# Reading a nanobody interface on a zinc transporter

The target is a zinc transporter from a Deltaproteobacteria bacterium, and the sequence used may be just one domain of it. The binding site is a helical surface rich in charged side chains, especially glutamate, arginine and lysine.

Target sequence: MSDNAGGSHRHHHNHHHEHSHSHGEMSVRDKLEKLLDHWQHHNEDHAKSFEDWEKRAREEGLEDVARALAKAAELTREINAELSEALEKIKSK

Starting nanobody: DVQLVESGGGLVQAGGSLRVSCAASGRTKYLATMGWFRQAPGKEREFVAAINLDSGSTYYADSVKGRFTISRDSAKNTVYLQMNSLKPEDTAVYYCAATYIASEFYVREADSYKYWGQGTQVTVSS

Backbone model:
Amino acid sequence: MSDNAGGSHRHHHNHHHEHSHSHGEMSVRDKLEKLLDHWQHHNEDHAKSFEDWEKRAREEGLEDVARALAKAAELTREINAELSEALEKIKSK
Amino acid sequence: DVQLVESGGGLVQAGGSLRVSCAASGRTKYLATMGWFRQAPGKEREFVAAINLDSGSTYYADSVKGRFTISRDSAKNTVYLQMNSLKPEDTAVYYCAATYIASEFYVREADSYKYWGQGTQVTVSS
């Protein structure tokens, strides 16, 4: 993802705050929130790709491969269900 | 965890109509397909209908094509089964089911579904 937050109008003041996350530093929580969102999007792309190739594998008579790809897509969506719950928990704090 | 709650079952005369509903709650965001299965006394549970929650694609058992319609609400958390031209042979417990599988080749199989409701009775009298 492009970091295009340029054009900051703020003059950054260096404040020595223990555990401060105000202006120049992304906290672990802020980083996790962004990652949990990004991982979900990437995983959904993978799940769709697994299903596209499941169809192609079936057309080639590769039934066991097709079933494995369908299972991979299913598990990928289950992973996203966990990531979505984690994101909900961070946002509620 | 996903909870599925069916409603709308009941007693209806042959030739009549009935609509059953299934509301999904909990961690529903990535569910891919919801569907309906039914089980009559002494018989195996059988596929009735399914809908892909993202695309809206629908699938039906041959025995219900033209009579039953599956649909979903705009929030994609509730599915409906409109049952028209009901026959005594449609008498069964109707189960809602949900899965992360979107493949059209596997959504007719009960083993593909991870979550199940408790069922709602539909009885068609002659």
């Amino acid at each position: 993802m492009s970091d295009n937050a340029g054009g900051s109008h703020r003059h950054h003041h260096n404040h020595h705050h223990e555990h401060s996350h105000s202006h120049g530093e992304m906290s672990v929580r802020d980083k996790l929130e962004k990652l949990l969102d990004h991982w979900q999007h990437h995983n959904e792309d993978h799940a769709k790709s697994f299903e596209d190739w499941e169809k192609r594998a079936r057309e080639e008579g590769l039934e066991d491969v097709a079933r494995a790809l369908a299972k991979a897509a299913e598990l990928t969506r289950e992973i996203n269900a966990e990531l979505s719950e984690a994101l909900e928990k961070i946002k509620s704090k | 965890d996903v909870q599925l709650v069916e409603s709308g079952g009941g007693l209806v005369q042959a030739g009549g109509s009935l609509r059953v509903s299934c509301a999904a709650s909990g961690r529903t965001k990535y569910l891919a397909t919801m569907g309906w299965f039914r089980q009559a006394p002494g018989k195996e549970r059988e596929f009735v209908a399914a809908i892909n929650l993202d695309s809206g694609s629908t699938y039906y058992a041959d025995s219900v094509k033209g009579r039953f319609t599956i649909s979903r609400d705009s929030a994609k958390n509730t599915v409906y089964l409109q049952m028209n031209s009901l026959k005594p042979e449609d008498t069964a417990v109707y189960y809602c089911a949900a899965t992360y599988i979107a493949s059209e080749f596997y959504v007719r199989e009960a083993d593909s579904y991870k979550y199940w409701g408790q069922g709602t009775q539909v009885t068609v009298s002659s």

Residues are numbered sequentially along each chain, without an antibody numbering scheme. Every structure here is computed, and every verdict on binding comes from a predicted interface score rather than a measurement.

The nanobody begins by touching the target through its CDR1 and CDR3 loops. Each step tests a mutation on the best design so far, called the reference. Mutations are always in the nanobody.

## 1. S103R

S103R in CDR3 leaves the score about level with the reference. Serine hydrogen-bonds to the target's E54, whereas arginine forms a salt bridge with it and rests against E51 and K55. It also brings its positive charge near the target's R58, which may cancel the benefit. Serine stays.

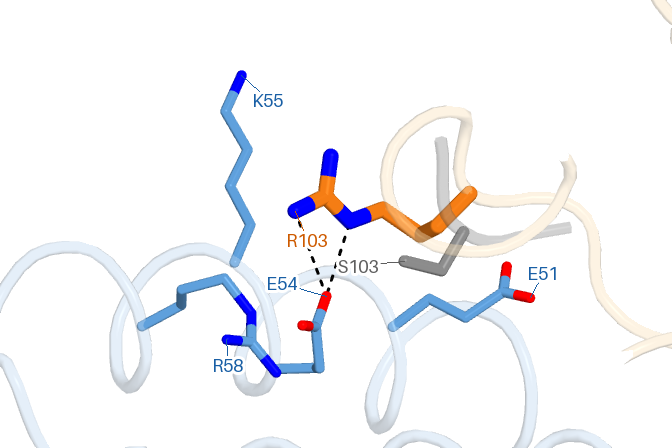
S103R beside the target's E51, E54, K55 and R58, with the old side chain in gray, the new one in orange and target residues in blue. The close-ups each come from a single predicted structure, whose polar contacts are dashed; the description keeps to bonds found in a majority of the models.

## 2. A102E

By the score, A102E is inferior and is dropped. This CDR3 alanine only grazes the target's E51 and R77. Glutamate gains a salt bridge to R77 but sits close to the negative E51, and that repulsion plausibly outweighs the new pairing.

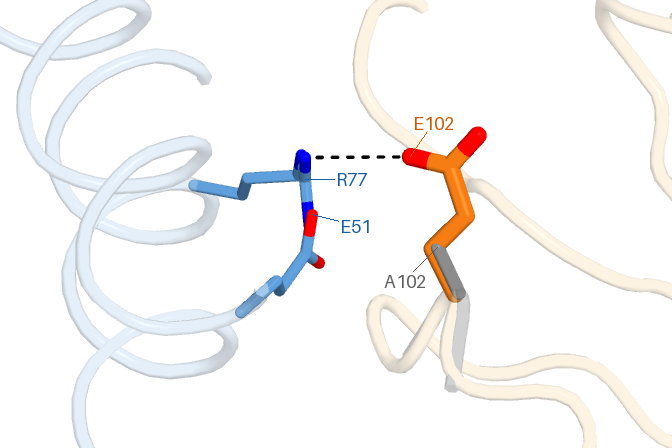
A102E with the target's E51 and R77.

## 3. Y30Q

Y30Q, in CDR1, is inferior to the reference by the score. Tyrosine hydrogen-bonds to the target's Q40 and lies against Q40 and N80. Glutamine settles against N80 and A81 instead, and the nanobody's K29 also loses its hydrogen bond to Q40. Tyrosine is retained.

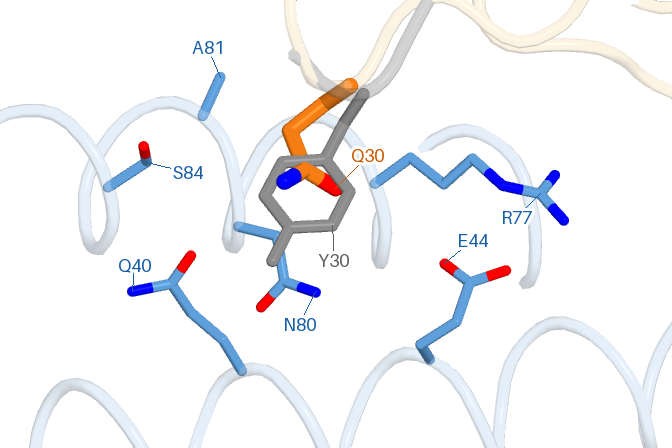
Y30Q near target residues Q40, N80 and A81.

## 4. Y100R

With Y100R, the score is essentially unchanged, so the reference stands. This CDR3 tyrosine lies across the target's E74, R77, E78 and A81, while its backbone hydrogen-bonds to R77. Arginine preserves all of this except the A81 contact, suggesting that a long side chain can stand in for the ring.

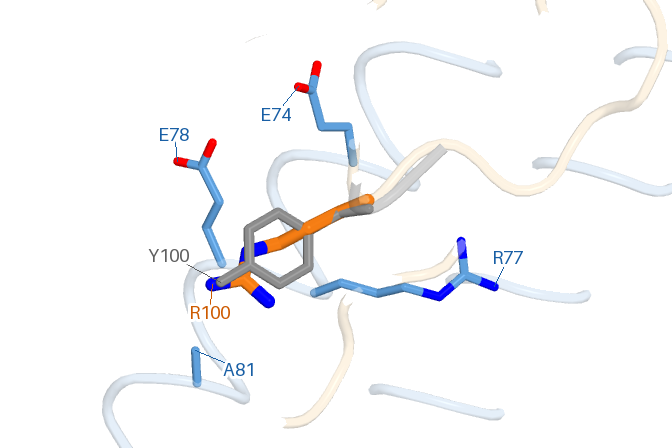
Y100R with the target's E74, R77, E78 and A81.

## 5. Y30G

Y30G yields an inferior score and is discarded. Glycine gives up tyrosine's contacts with the target's Q40 and N80 and merely brushes R77. New contacts elsewhere, including a salt bridge from the nanobody's D54 to the target's K48, apparently do not compensate.

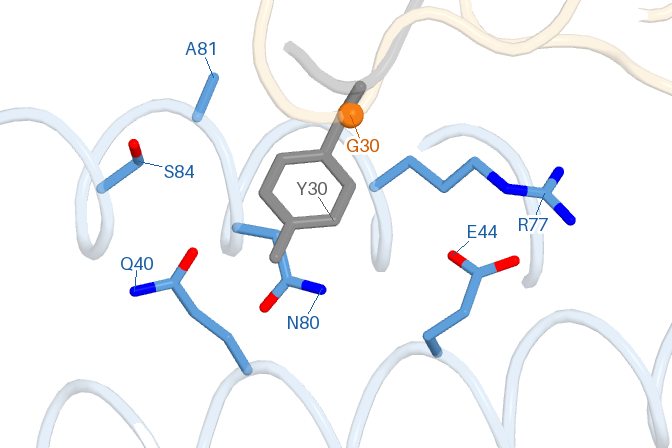
Y30G near target residues Q40, R77 and N80.

## 6. Y30A

Y30A is on a par with the reference, which stays in place. Like glutamine, alanine touches the target's N80 and A81, and the hydrogen bonds to Q40 disappear. As with glycine, the nanobody's D54 pairs with the target's K48. Keeping some local packing while gaining that bridge may be enough, though the contacts do not cleanly explain the differences among these variants.

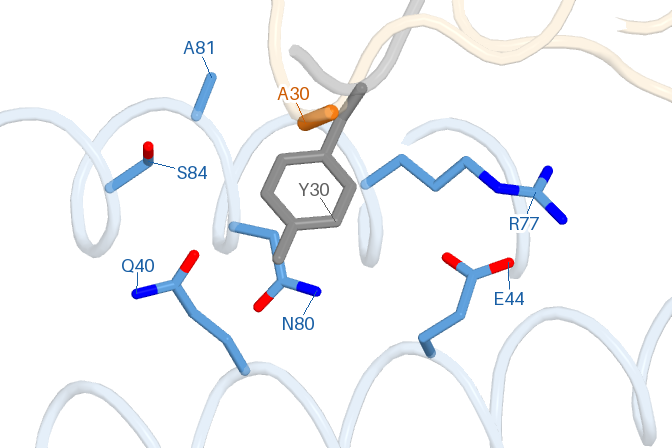
Y30A near target residues Q40, N80 and A81.

## 7. A110G

The score hardly registers A110G. Neither residue makes a lasting contact with the target from this CDR3 position, so the lost methyl group probably has little role at the interface. Alanine remains.

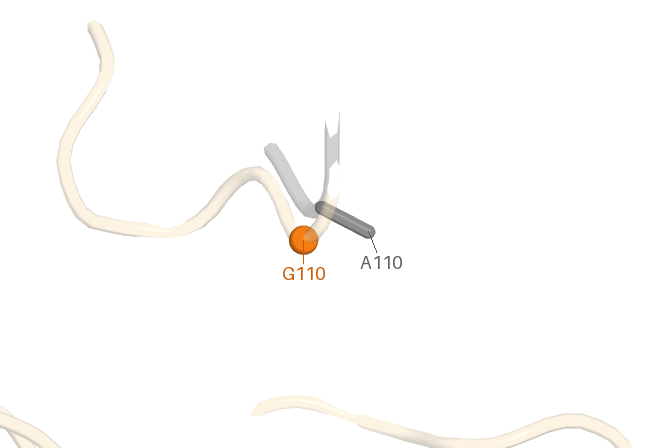
A110G, with no target residue close enough to be drawn.

## 8. F105N

F105N roughly ties with the reference and is not adopted. In CDR3, phenylalanine leans on the target's R58. Asparagine keeps that contact and adds a hydrogen bond to E54, so an aromatic ring seems optional here.

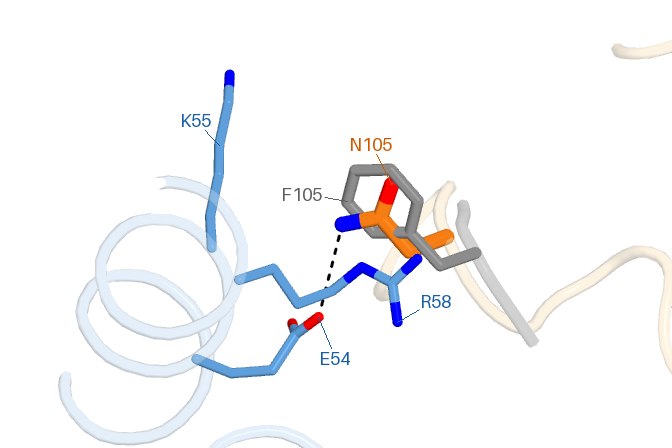
F105N with the target's E54, K55 and R58.

## 9. Y100N

Y100N is far inferior by the score. Where tyrosine spans the target's E74, R77, E78 and A81, asparagine leaves the nanobody without a reliably predicted placement. Since arginine is tolerated, the likely problem is that asparagine is too short to cover this patch. The mutation is rejected.

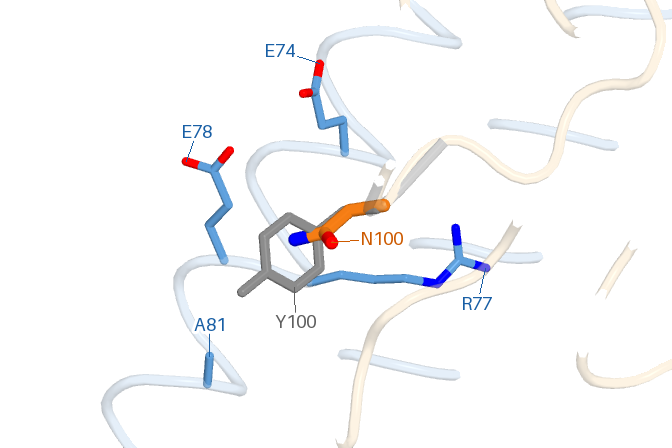
Y100N with the target's E74, R77, E78 and A81.

## 10. Y100G

The score puts Y100G far below the reference, and tyrosine stays. With the side chain removed, the model again cannot position the nanobody with confidence. Glycine could in principle still make the backbone hydrogen bond to the target's R77, so side-chain packing appears to be what holds this spot.

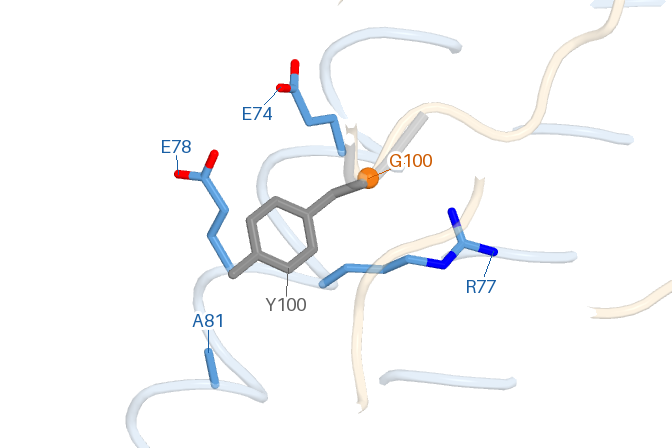
Y100G with the target's E74, R77, E78 and A81.

## 11. I101S

I101S is superior by the score and becomes the reference. Both isoleucine and serine touch the target's E74 from CDR3, and the nanobody's F105 now also reaches the target's K55. A small polar group may suit an acidic neighbor better than a branched hydrocarbon does, or may let the loop settle differently.

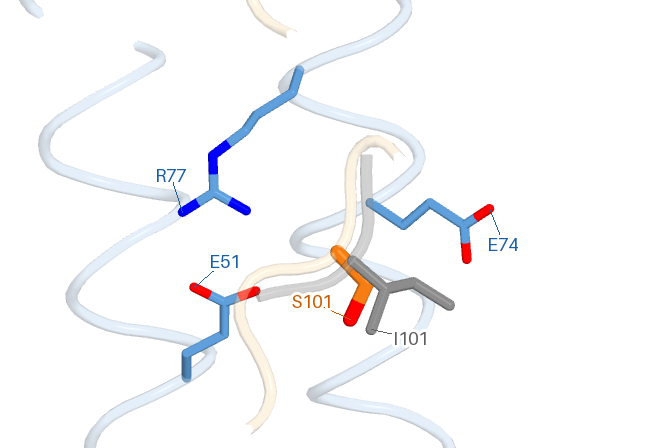
I101S with the target's E51, E74 and R77.

## 12. Y106V

Added to I101S, Y106V earns a superior score and is carried forward. This CDR3 tyrosine hydrogen-bonds to the target's R58 and sits against R67 and A70, whereas valine only skims E54, R58 and R67. Meanwhile, the nanobody's E109 gains a salt bridge to R67. Removing the ring may give the loop a better fit despite the lost contacts.

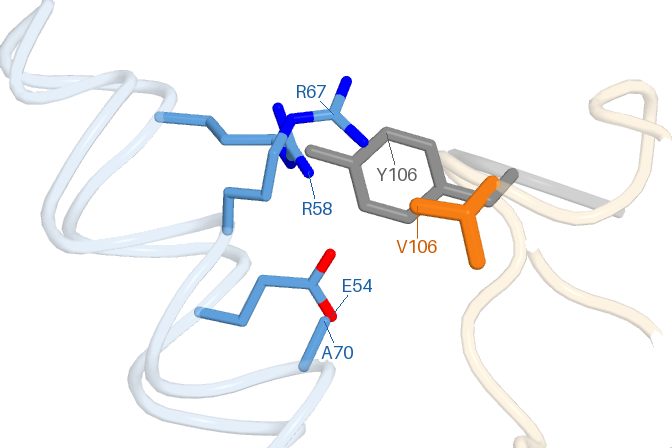
Y106V with the target's E54, R58, R67 and A70.

## 13. E109Y

E109Y makes no real difference to the score, and glutamate is kept. Tyrosine gives up the salt bridge from CDR3 to the target's R67 and finds no stable replacement. The bridge therefore looks dispensable, and is unlikely to explain the previous step's gain on its own.

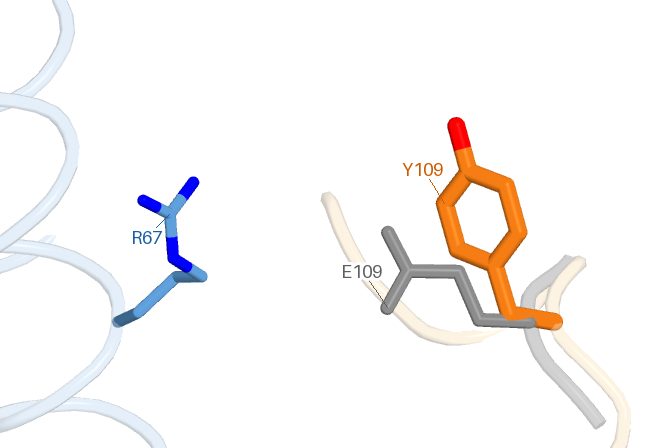
E109Y with the target's R67.

## 14. S55T

After S55T, the score is much the same. Neither serine nor the slightly larger threonine holds a contact with the target at this CDR2 position, so the reference keeps serine.

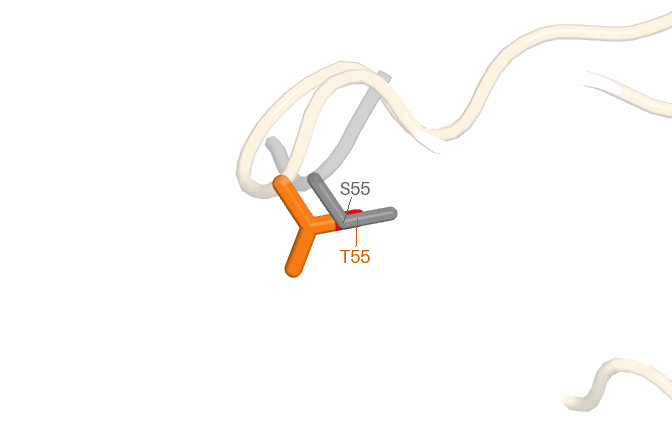
S55T, with no target residue near enough to show.

## 15. K29R

K29R scores about even with the reference. By now, this CDR1 lysine only brushes the target's Q40 and S84. Arginine retains the positive charge and hydrogen-bonds to S84, but that brings no clear predicted advantage, and lysine stays.

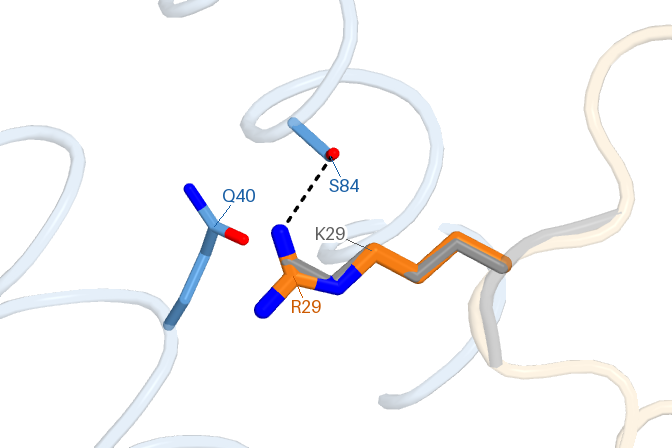
K29R with the target's Q40 and S84.

## 16. M34R

By the score, M34R is superior, and it joins I101S and Y106V in the reference. Neither methionine nor arginine steadily touches the target from this CDR1 position. However, the nanobody's E104 gains a salt bridge to the target's K55. The effect may be indirect, through the shape of CDR3, but the contacts do not reveal how.

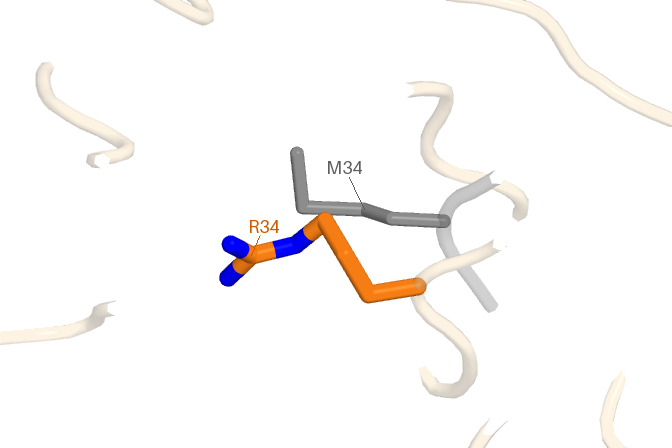
M34R, with no target residue within drawing range.

## 17. S103F

S103F proves far inferior by the score and is set aside. In the reference, serine hydrogen-bonds to the target's E54, and its backbone to E51. With phenylalanine, no trustworthy arrangement of the complex emerges. Arginine's earlier tie suggests that size alone is not the issue, though it comes from a different reference. A rigid ring unable to bond with E54 is a plausible culprit.

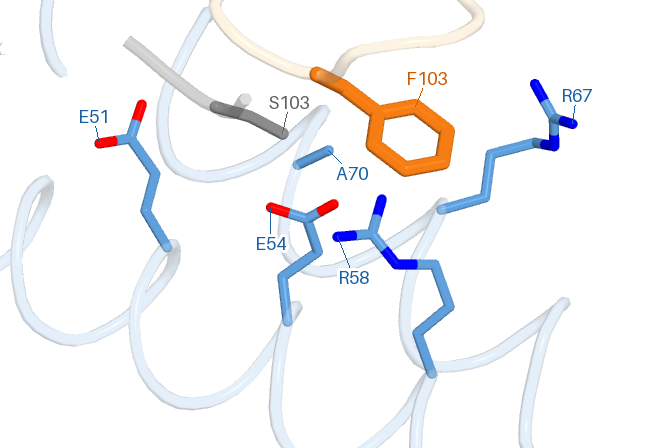
S103F with target residues including E51, E54 and R58.

## The resulting design

The best design carries M34R, I101S and Y106V. It is far superior to the starting nanobody by the score, and its interface is predicted with confidence.

Final nanobody: DVQLVESGGGLVQAGGSLRVSCAASGRTKYLATRGWFRQAPGKEREFVAAINLDSGSTYYADSVKGRFTISRDSAKNTVYLQMNSLKPEDTAVYYCAATYSASEFVVREADSYKYWGQGTQVTVSS

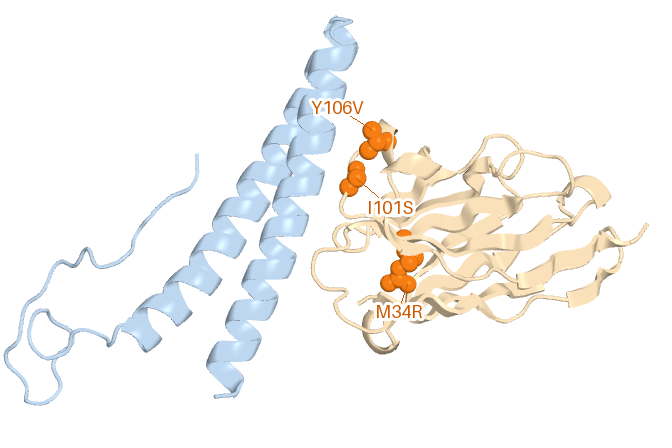
The final complex, with the target in pale blue, the nanobody in pale orange and the side chains that differ from the start as orange spheres.

## What this target wants

The predictions favor a large side chain at nanobody position 100, covering the target's E74, R77 and E78. Tyrosine or arginine serves, while asparagine and glycine do not. Position 103 appears to need a polar partner for the target's E54, such as serine, and rejects phenylalanine. At position 30, tyrosine engages the target's Q40 and N80, and alanine does about as well, but glutamine and glycine are disfavored.

Around these positions, the modelled interface pairs the nanobody's R27, D54, E104 and K114 with the target's E85, K48, K55 and E78, respectively, although none of those nanobody residues is tested by mutation. The predictions prefer the smaller serine at 101 and valine at 106, along with arginine at 34, away from direct contact. They discourage glutamate at 102, beside the target's E51. On this mixed-charge surface, a new salt bridge does not guarantee better predicted binding, especially when it puts like charges side by side.